# Reshaping a nanobody against an OsmC-like protein from Aeropyrum

The surface that this nanobody covered, on an OsmC-like protein from Aeropyrum, had two parts. One was a helical stretch of mixed hydrophobic and acidic side chains, and the other a smaller patch where a loop ran into a helix. All the structures were predicted, and every verdict on binding was computed from them rather than measured.

Target sequence: MPVIKFFEAKSLVDAEKGKAVVEGGREFELATLNPSFMLSMLSACIGKKVAENAGVDKVSVSIEAYVNVDKLLEGKEEIEHIVVRIRAPASEEAVLKGVENCPVFKLIDKSRVKDVIVEKSL

Starting nanobody: QVQLQESGGGLVQTGGSLRLSCKASGRTSDIEIMAWSRQAPGKQREFVASIFWRTGDAYYSGSVKGRFTVSRDNAKETVYLQMNDLKPEDSAVYYCAALVRHETEFVYFLSLYWGRGTQVTVSS

Co-folded model of the target and the binder:
Amino acid sequence: MPVIKFFEAKSLVDAEKGKAVVEGGREFELATLNPSFMLSMLSACIGKKVAENAGVDKVSVSIEAYVNVDKLLEGKEEIEHIVVRIRAPASEEAVLKGVENCPVFKLIDKSRVKDVIVEKSL
Amino acid sequence: QVQLQESGGGLVQTGGSLRLSCKASGRTSDIEIMAWSRQAPGKQREFVASIFWRTGDAYYSGSVKGRFTVSRDNAKETVYLQMNDLKPEDSAVYYCAALVRHETEFVYFLSLYWGRGTQVTVSS
Repeated sequence: MPVIKFFEAKSLVDAEKGKAVVEGGREFELATLNPSFMLSMLSACIGKKVAENAGVDKVSVSIEAYVNVDKLLEGKEEIEHIVVRIRAPASEEAVLKGVENCPVFKLIDKSRVKDVIVEKSL
Repeated sequence: QVQLQESGGGLVQTGGSLRLSCKASGRTSDIEIMAWSRQAPGKQREFVASIFWRTGDAYYSGSVKGRFTVSRDNAKETVYLQMNDLKPEDSAVYYCAALVRHETEFVYFLSLYWGRGTQVTVSS
């Protein structure tokens, strides 16, 4: 079976003007781009898959990234680990299966995922 | 934006002492950590000491532990590095750093700011 392009994201960054253009011609000020903004889309993708798999209307997802301060202060910008927290009115089994079925979550290096924490309420 | 200005560097003999200061200005209300790093010519930047702004908890590299003390004065928005028993290998440009928290309902991240550095030279 062939491997084909499933999806693609493109951007054009103009560092001099402080702007980026992304899919659909949307334009962003570079000053508004930050790690939390980037991770918010991943959290929403996870939430969508969890909502679909568990049959619930509302899901809260957070992604926490942790660093070693000593390494950071030596110019070694490395994520030590991440923690994913999910709140949904559904069983832990249904939530975790939704996470496992999220193709974007599968892009994360699993050795860096310290925990996926499920809480049965919003 | 946070701006950092180091002072107190200079020339000192082996075994001597110096006290570095770093004044923070700008949007300083959300400083999480203040720190010192150093860089000697031809070497990578090295962590020296850090202090959590609200608790005063301090951390040191092994090479300076027991000789250097980091402290802060929240009212003056200033961090200090007391350097005792200085050795020639302590010679470097010393940089002040601040990790500043940015937090809203949906956003959390730390931004790292550096000062311009102050030279410390320890003669034999």

Residues are numbered sequentially along each chain, without an antibody numbering scheme, and every replacement was made in the nanobody. At the start, its I33, A35, S37, F47, L99, L112 and W114 met the target's helical stretch at V69, D70, L72, L73 and E74. Its third binding loop, CDR3, also reached the smaller patch at target N34, P35 and S36.

## Y108S

We began in CDR3, replacing Y108 with serine. The tyrosine had been joined to target S36 by a backbone hydrogen bond.

The replacement was expected to enhance affinity, and it was carried forward. Yet S108 made no lasting contact with the target, so the contacts did not explain the gain. Perhaps the loop settled more easily without the bulky ring.

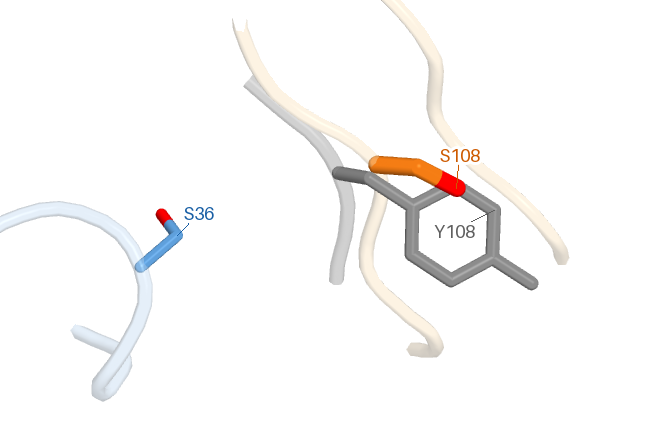
Y108S beside target S36, with the old side chain in gray, the new one in orange and the target's residues in blue. In every panel, a dashed line is a polar contact in that particular model; the discussion ignores those that don't recur across predictions.

## A35S + L99F

Next came two nanobody residues facing the helical stretch. A35, in CDR1, rested against target L73, and L99, in CDR3, against target L72.

The calculation strongly disfavored the pair, and it was dropped. No reliable binding arrangement emerged. A hydroxyl beside one leucine or a rigid ring beside the other could have been responsible, but this design could not tell us which.

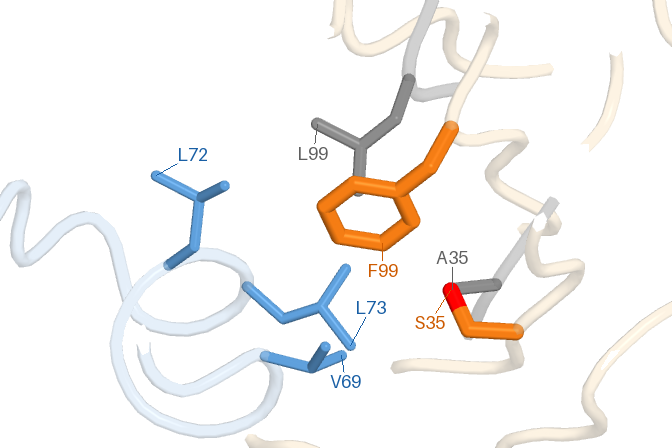
L99F and A35S, with target V69, L72 and L73.

## A35V

Here the nanobody's A35 alone was replaced, its methyl group against target L73 becoming a branched valine.

The predicted effect was strongly negative, so alanine stayed. The nanobody could not be placed on the target with any confidence. Valine is a natural chemical partner for leucine, which suggested that the trouble lay in its size or shape.

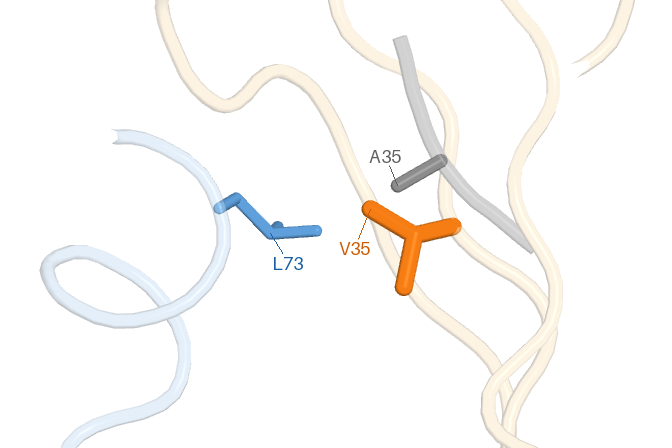
A35V next to target L73.

## A35Y

The same alanine, still touching target L73, was then exchanged for tyrosine.

This was predicted to destabilize the complex severely and was set aside. Once more there was no trustworthy arrangement to inspect. If space at this position was limited, an aromatic ring would have been very hard to accommodate.

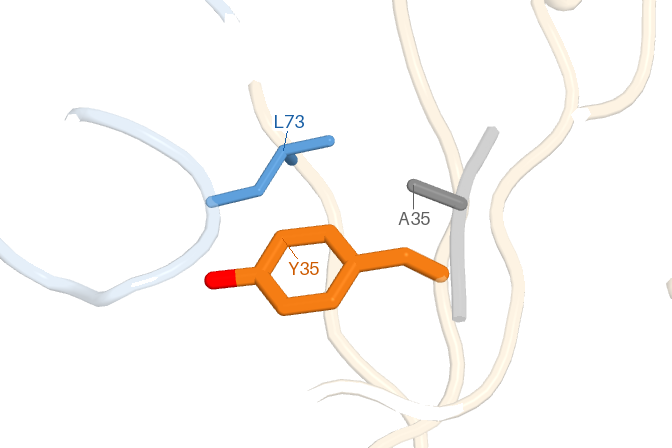
A35Y next to target L73.

## V107R

Back in CDR3, V107 lay against target S36. This design put an arginine there.

The calculation favored it, and with Y108S + V107R it became the best design so far. R107 kept the contact with target S36, added a hydrogen bond to it and reached target F37. Arginine probably suited this mixed patch because its long side chain can lie along an aromatic ring while its tip donates hydrogen bonds.

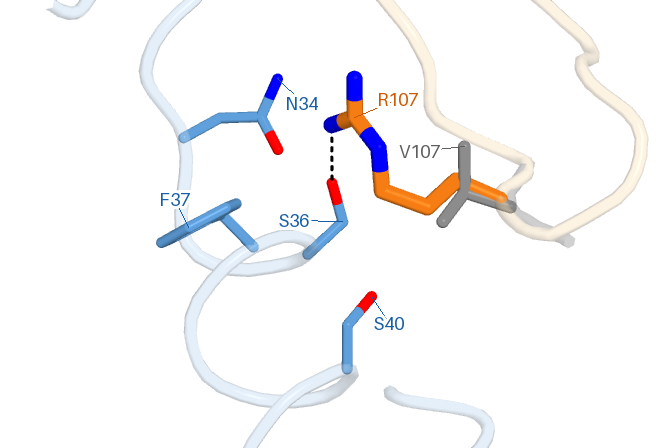
V107R, with target N34, S36, F37 and S40.

## A97G + F106V

Two marginal contacts in CDR3 were changed together. A97 only grazed target L73, and F106 only grazed target S40.

The pair was expected to reduce affinity and was not kept. V106 still brushed target S40, but G97 lost touch with the target, and the hydrogen bond from nanobody S37 to the backbone of target L73 disappeared. Glycine may have loosened the base of the loop, though the two replacements could not be judged separately.

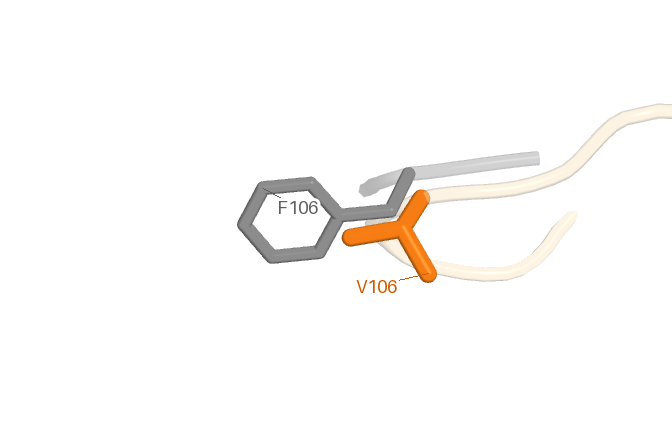
F106V, with no target residue near enough to be drawn.

## D30N

In CDR1, D30 had no persistent contact with the target. Replacing it with asparagine removed a negative charge while keeping nearly the same shape.

Predicted affinity was essentially unchanged, and aspartate remained. N30 also stayed clear of the target, so the charge here seemed to matter little.

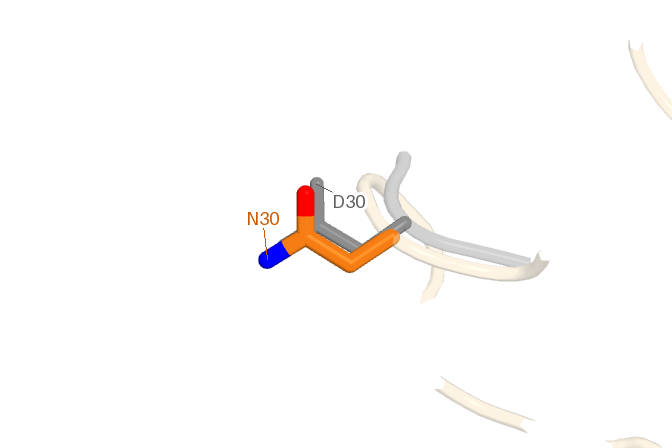
D30N, with no target residue close enough to appear.

## S50W + F109W

This design introduced two tryptophans. In CDR2, S50 made only glancing contact with target L73, while in CDR3, F109 leaned on target N34.

Together they were predicted to stabilize the complex, and both joined the best design so far. W50 spread across target V69 and L73 and formed a hydrogen bond to target D70. An indole offers a broad hydrophobic face and an NH donor, a good match for two greasy side chains beside a carboxylate. W109 simply kept the contact with target N34. The new contacts pointed toward position 50, but neither replacement was tested alone.

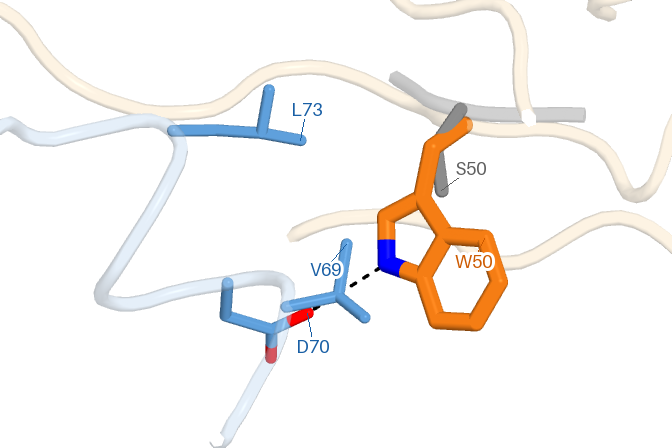
S50W, with target V69, D70 and L73.

## A35F + R107V

Now the nanobody's A35, against target L73, became phenylalanine. At the same time R107, which bonded to target S36 and lay against S36 and F37, went back to valine.

The predicted effect was large and negative, and neither was retained. F35 still touched target L73, but nanobody S37 lost its hydrogen bond to that residue's backbone. Nanobody F47 lost both its contact with target D70 and its backbone hydrogen bond to target E74. V107 touched only target S36. Both parts of the interface had suffered, plausibly from crowding in one and a shorter reach in the other.

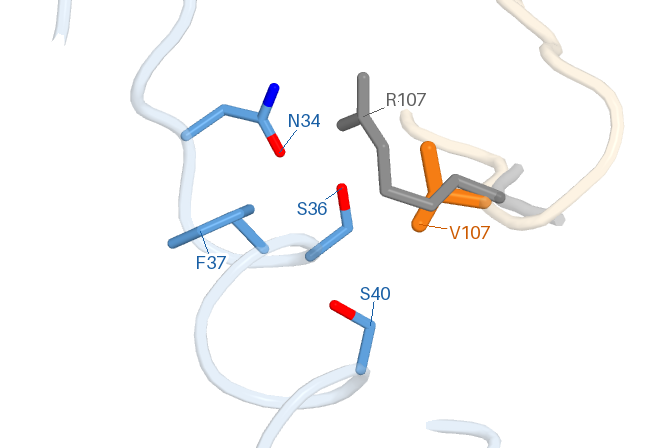
R107V, with target N34, S36, F37 and S40.

## I33A

I33, in CDR1, sat against target V69. This design trimmed it to alanine.

The trimming was disfavored by the calculation, so isoleucine stayed. A33 no longer reached the target. Elsewhere, the nanobody's W50 lost its hydrogen bond to target D70, and its L99 came away from target L72. The isoleucine therefore seemed to help position other interface residues as well as supplying its own contact.

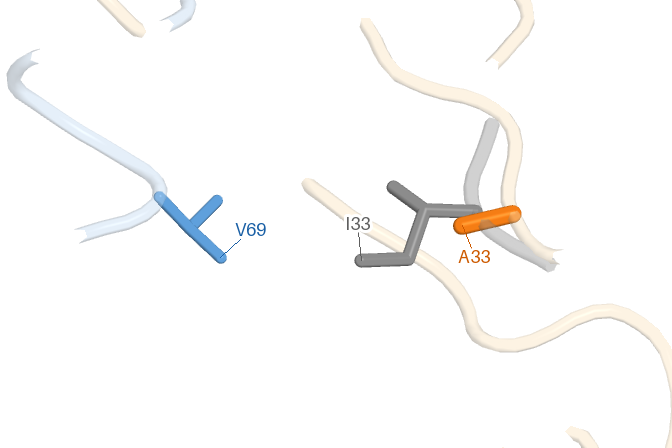
I33A beside target V69.

## I33L + R107K

Two conservative replacements followed. Nanobody I33, against target V69, became leucine, and R107, with its hydrogen bond to target S36 and contacts with S36 and F37, became lysine.

This combination was expected to reduce affinity and was discarded. L33 still met target V69. K107 kept the hydrogen bond but not the close fit against target S36 and F37, and nanobody W109 parted from target N34. Lysine lacks arginine's flat guanidinium group, which might explain the poorer fit, although the leucine may also have contributed.

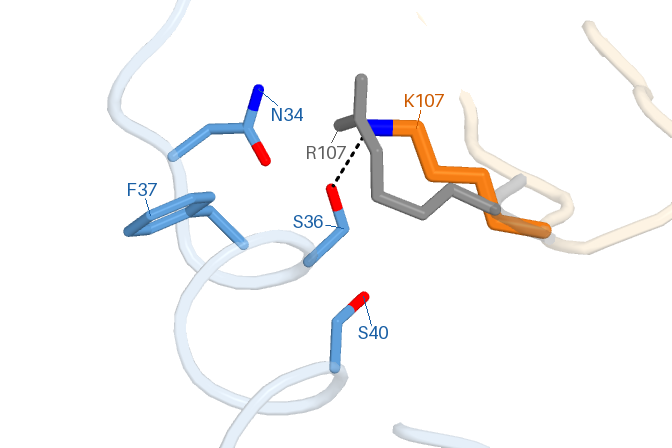
R107K, with target N34, S36, F37 and S40.

## A35L

We returned to nanobody A35 and its contact with target L73, this time with leucine as the only replacement.

A marked destabilization of the complex was predicted, and alanine was retained. L35 did touch target L73, but the hydrogen bond from nanobody S37 to the L73 backbone was lost, as were F47's contact and backbone hydrogen bond with target E74. The likely reading was that a larger side chain acted as a wedge, holding the framework away from the helix.

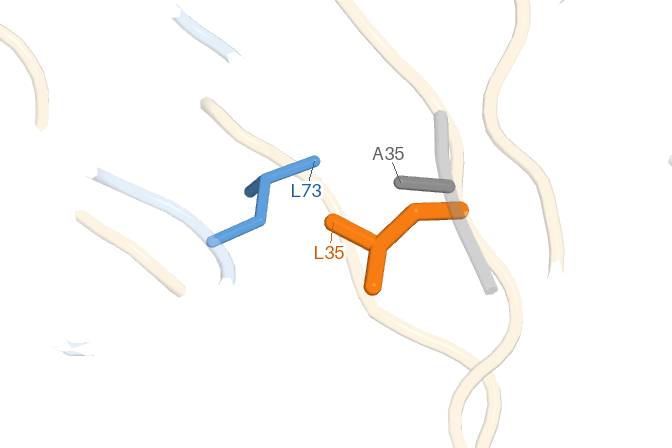
A35L next to target L73.

## D30N

The nanobody's D30, still without a regular partner on the target, was again replaced by asparagine, now with both new tryptophans present.

The calculation showed no real preference, and the best design so far stood. As before, N30 made no sustained contact, consistent with a position outside the interface.

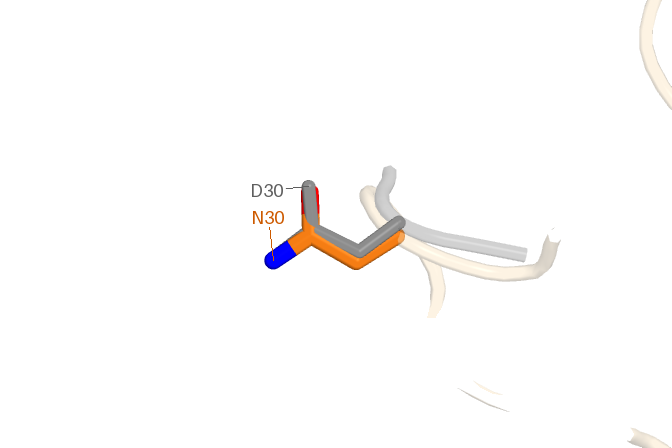
D30N, with no target residue within drawing range.

## W50Y + R107S

Nanobody W50 covered target V69 and L73 and bonded to D70, while R107 engaged target S36 and F37. They became tyrosine and serine, respectively.

The predicted effect was negative, so both earlier residues stayed. Y50 reproduced the tryptophan's contacts, including the hydrogen bond. S107, however, only skimmed target S36, and a new backbone hydrogen bond from nanobody S108 to that serine was not enough to compensate. Losing the arginine seemed the likelier cause, but this did not establish tyrosine as an equal substitute at position 50.

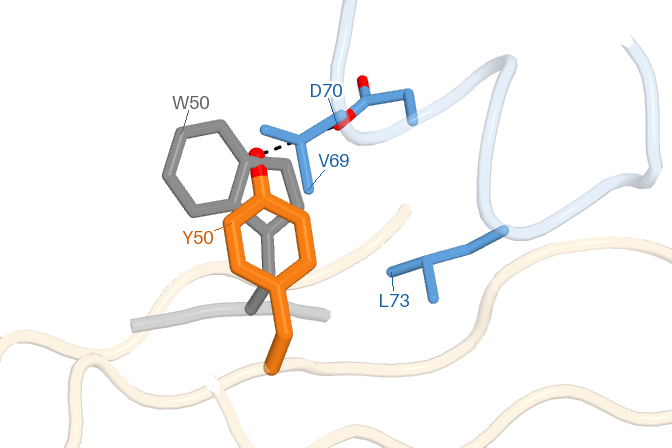
W50Y, with target V69, D70 and L73.

## L99K

In CDR3, L99 nestled against target L72. This design placed a lysine there.

Affinity was expected to fall sharply, and the replacement was rejected. K99 made no stable contact, and the nanobody moved on the target. Its W109 picked up target P35, S36 and A65, while its R107 lost its hold on target S36 and F37. A charged group was probably a poor partner for the target's leucine, and the disruption extended to the other patch.

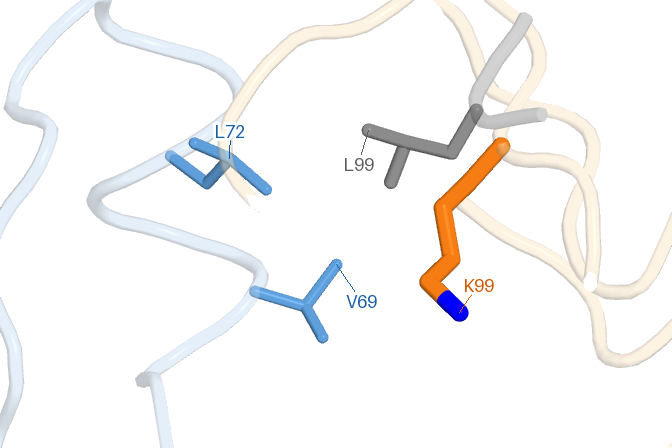
L99K, with target V69 and L72.

## I33V + R107E

Nanobody I33, against target V69, was shortened to valine. Alongside it R107, the partner of target S36 and F37, became the oppositely charged glutamate.

The calculation disfavored this design, and it went no further. V33 fell short of target V69. E107 still touched target S36 and formed a hydrogen bond to it, but missed F37. Each replacement had given up a contact, so the loss could not be assigned to charge reversal alone.

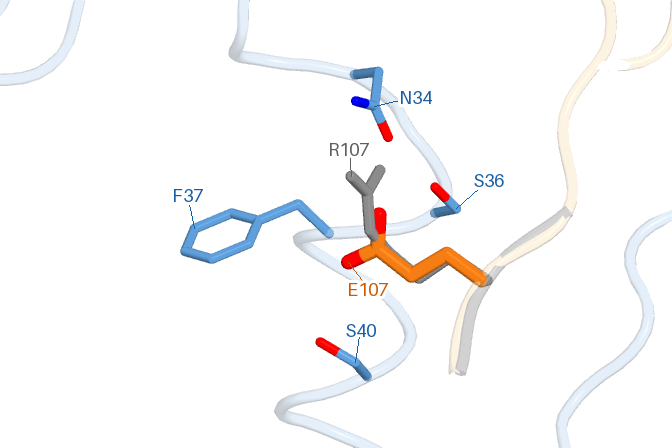
R107E, with target N34, S36, F37 and S40.

## A35G

Here the methyl group of nanobody A35, which touched target L73, was removed by a change to glycine.

The predicted effect was about neutral, and alanine was kept. G35 had no consistent contact with the target, so the methyl contact was apparently dispensable. Set beside the larger residues tried here, this suggested that what mattered was leaving room for the helix.

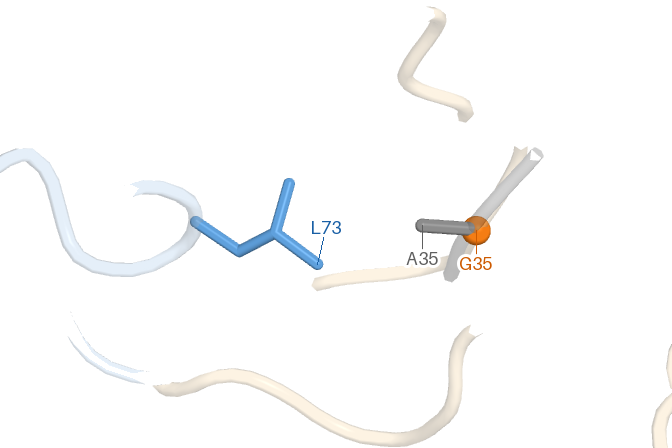
A35G next to target L73.

## S108R

In CDR3, S108 by now made a faint contact with target S36. It was replaced by arginine.

The complex was predicted to be about as stable as before, and serine stayed. R108 likewise only brushed target S36. Its neighbor R107 gained a contact with target S40, without evident benefit. The side chain at position 108 seemed to contribute little direct contact.

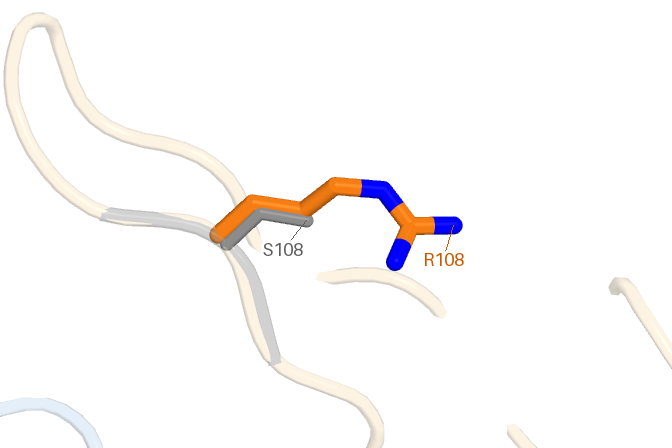
S108R, with no target residue near enough to be shown.

## The resulting nanobody

The best design overall carried S50W + V107R + Y108S + F109W. The calculation favored it over the starting nanobody by a wide margin, although confidence in its predicted interface was only moderate.

Final sequence: QVQLQESGGGLVQTGGSLRLSCKASGRTSDIEIMAWSRQAPGKQREFVAWIFWRTGDAYYSGSVKGRFTVSRDNAKETVYLQMNDLKPEDSAVYYCAALVRHETEFRSWLSLYWGRGTQVTVSS

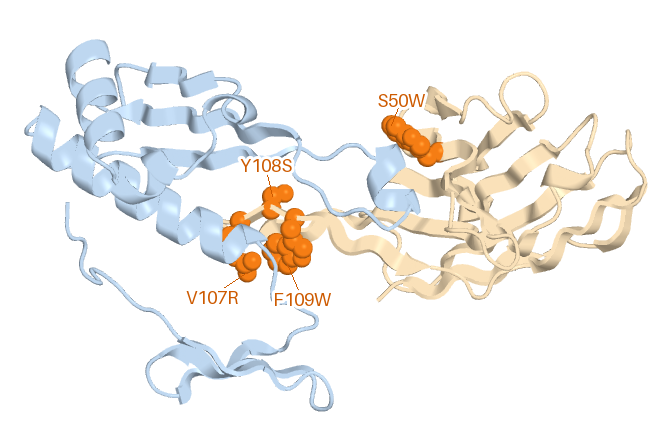
The whole final complex, with the target in pale blue, the nanobody in pale orange and the side chains that differ from the start as orange spheres.

## What this target wants from a binder

Along the target's helical stretch, the predictions favored a close, mostly hydrophobic fit. The nanobody's I33 met target V69, its L99 met L72, and its A35, F47 and W114 gathered around L73. Framework residues S37 and F47 added hydrogen bonds to target L73 and E74. At position 50, an aromatic side chain with a hydrogen bond donor could cover target V69 and L73 while engaging D70, and tryptophan was the one retained.

At the smaller patch, the predictions favored arginine at nanobody position 107, the only residue tried there that both bonded to target S36 and lay against F37. Tryptophan at 109 rested on target N34, though its own contribution was never isolated. At 108, serine was preferred to tyrosine, and arginine did about as well as serine.

Above all, the predictions favored keeping nanobody position 35 as small as alanine or glycine. They also argued against lysine at 99, against cutting I33 back to alanine, and against combinations that cost the framework its hydrogen bonds to the helix.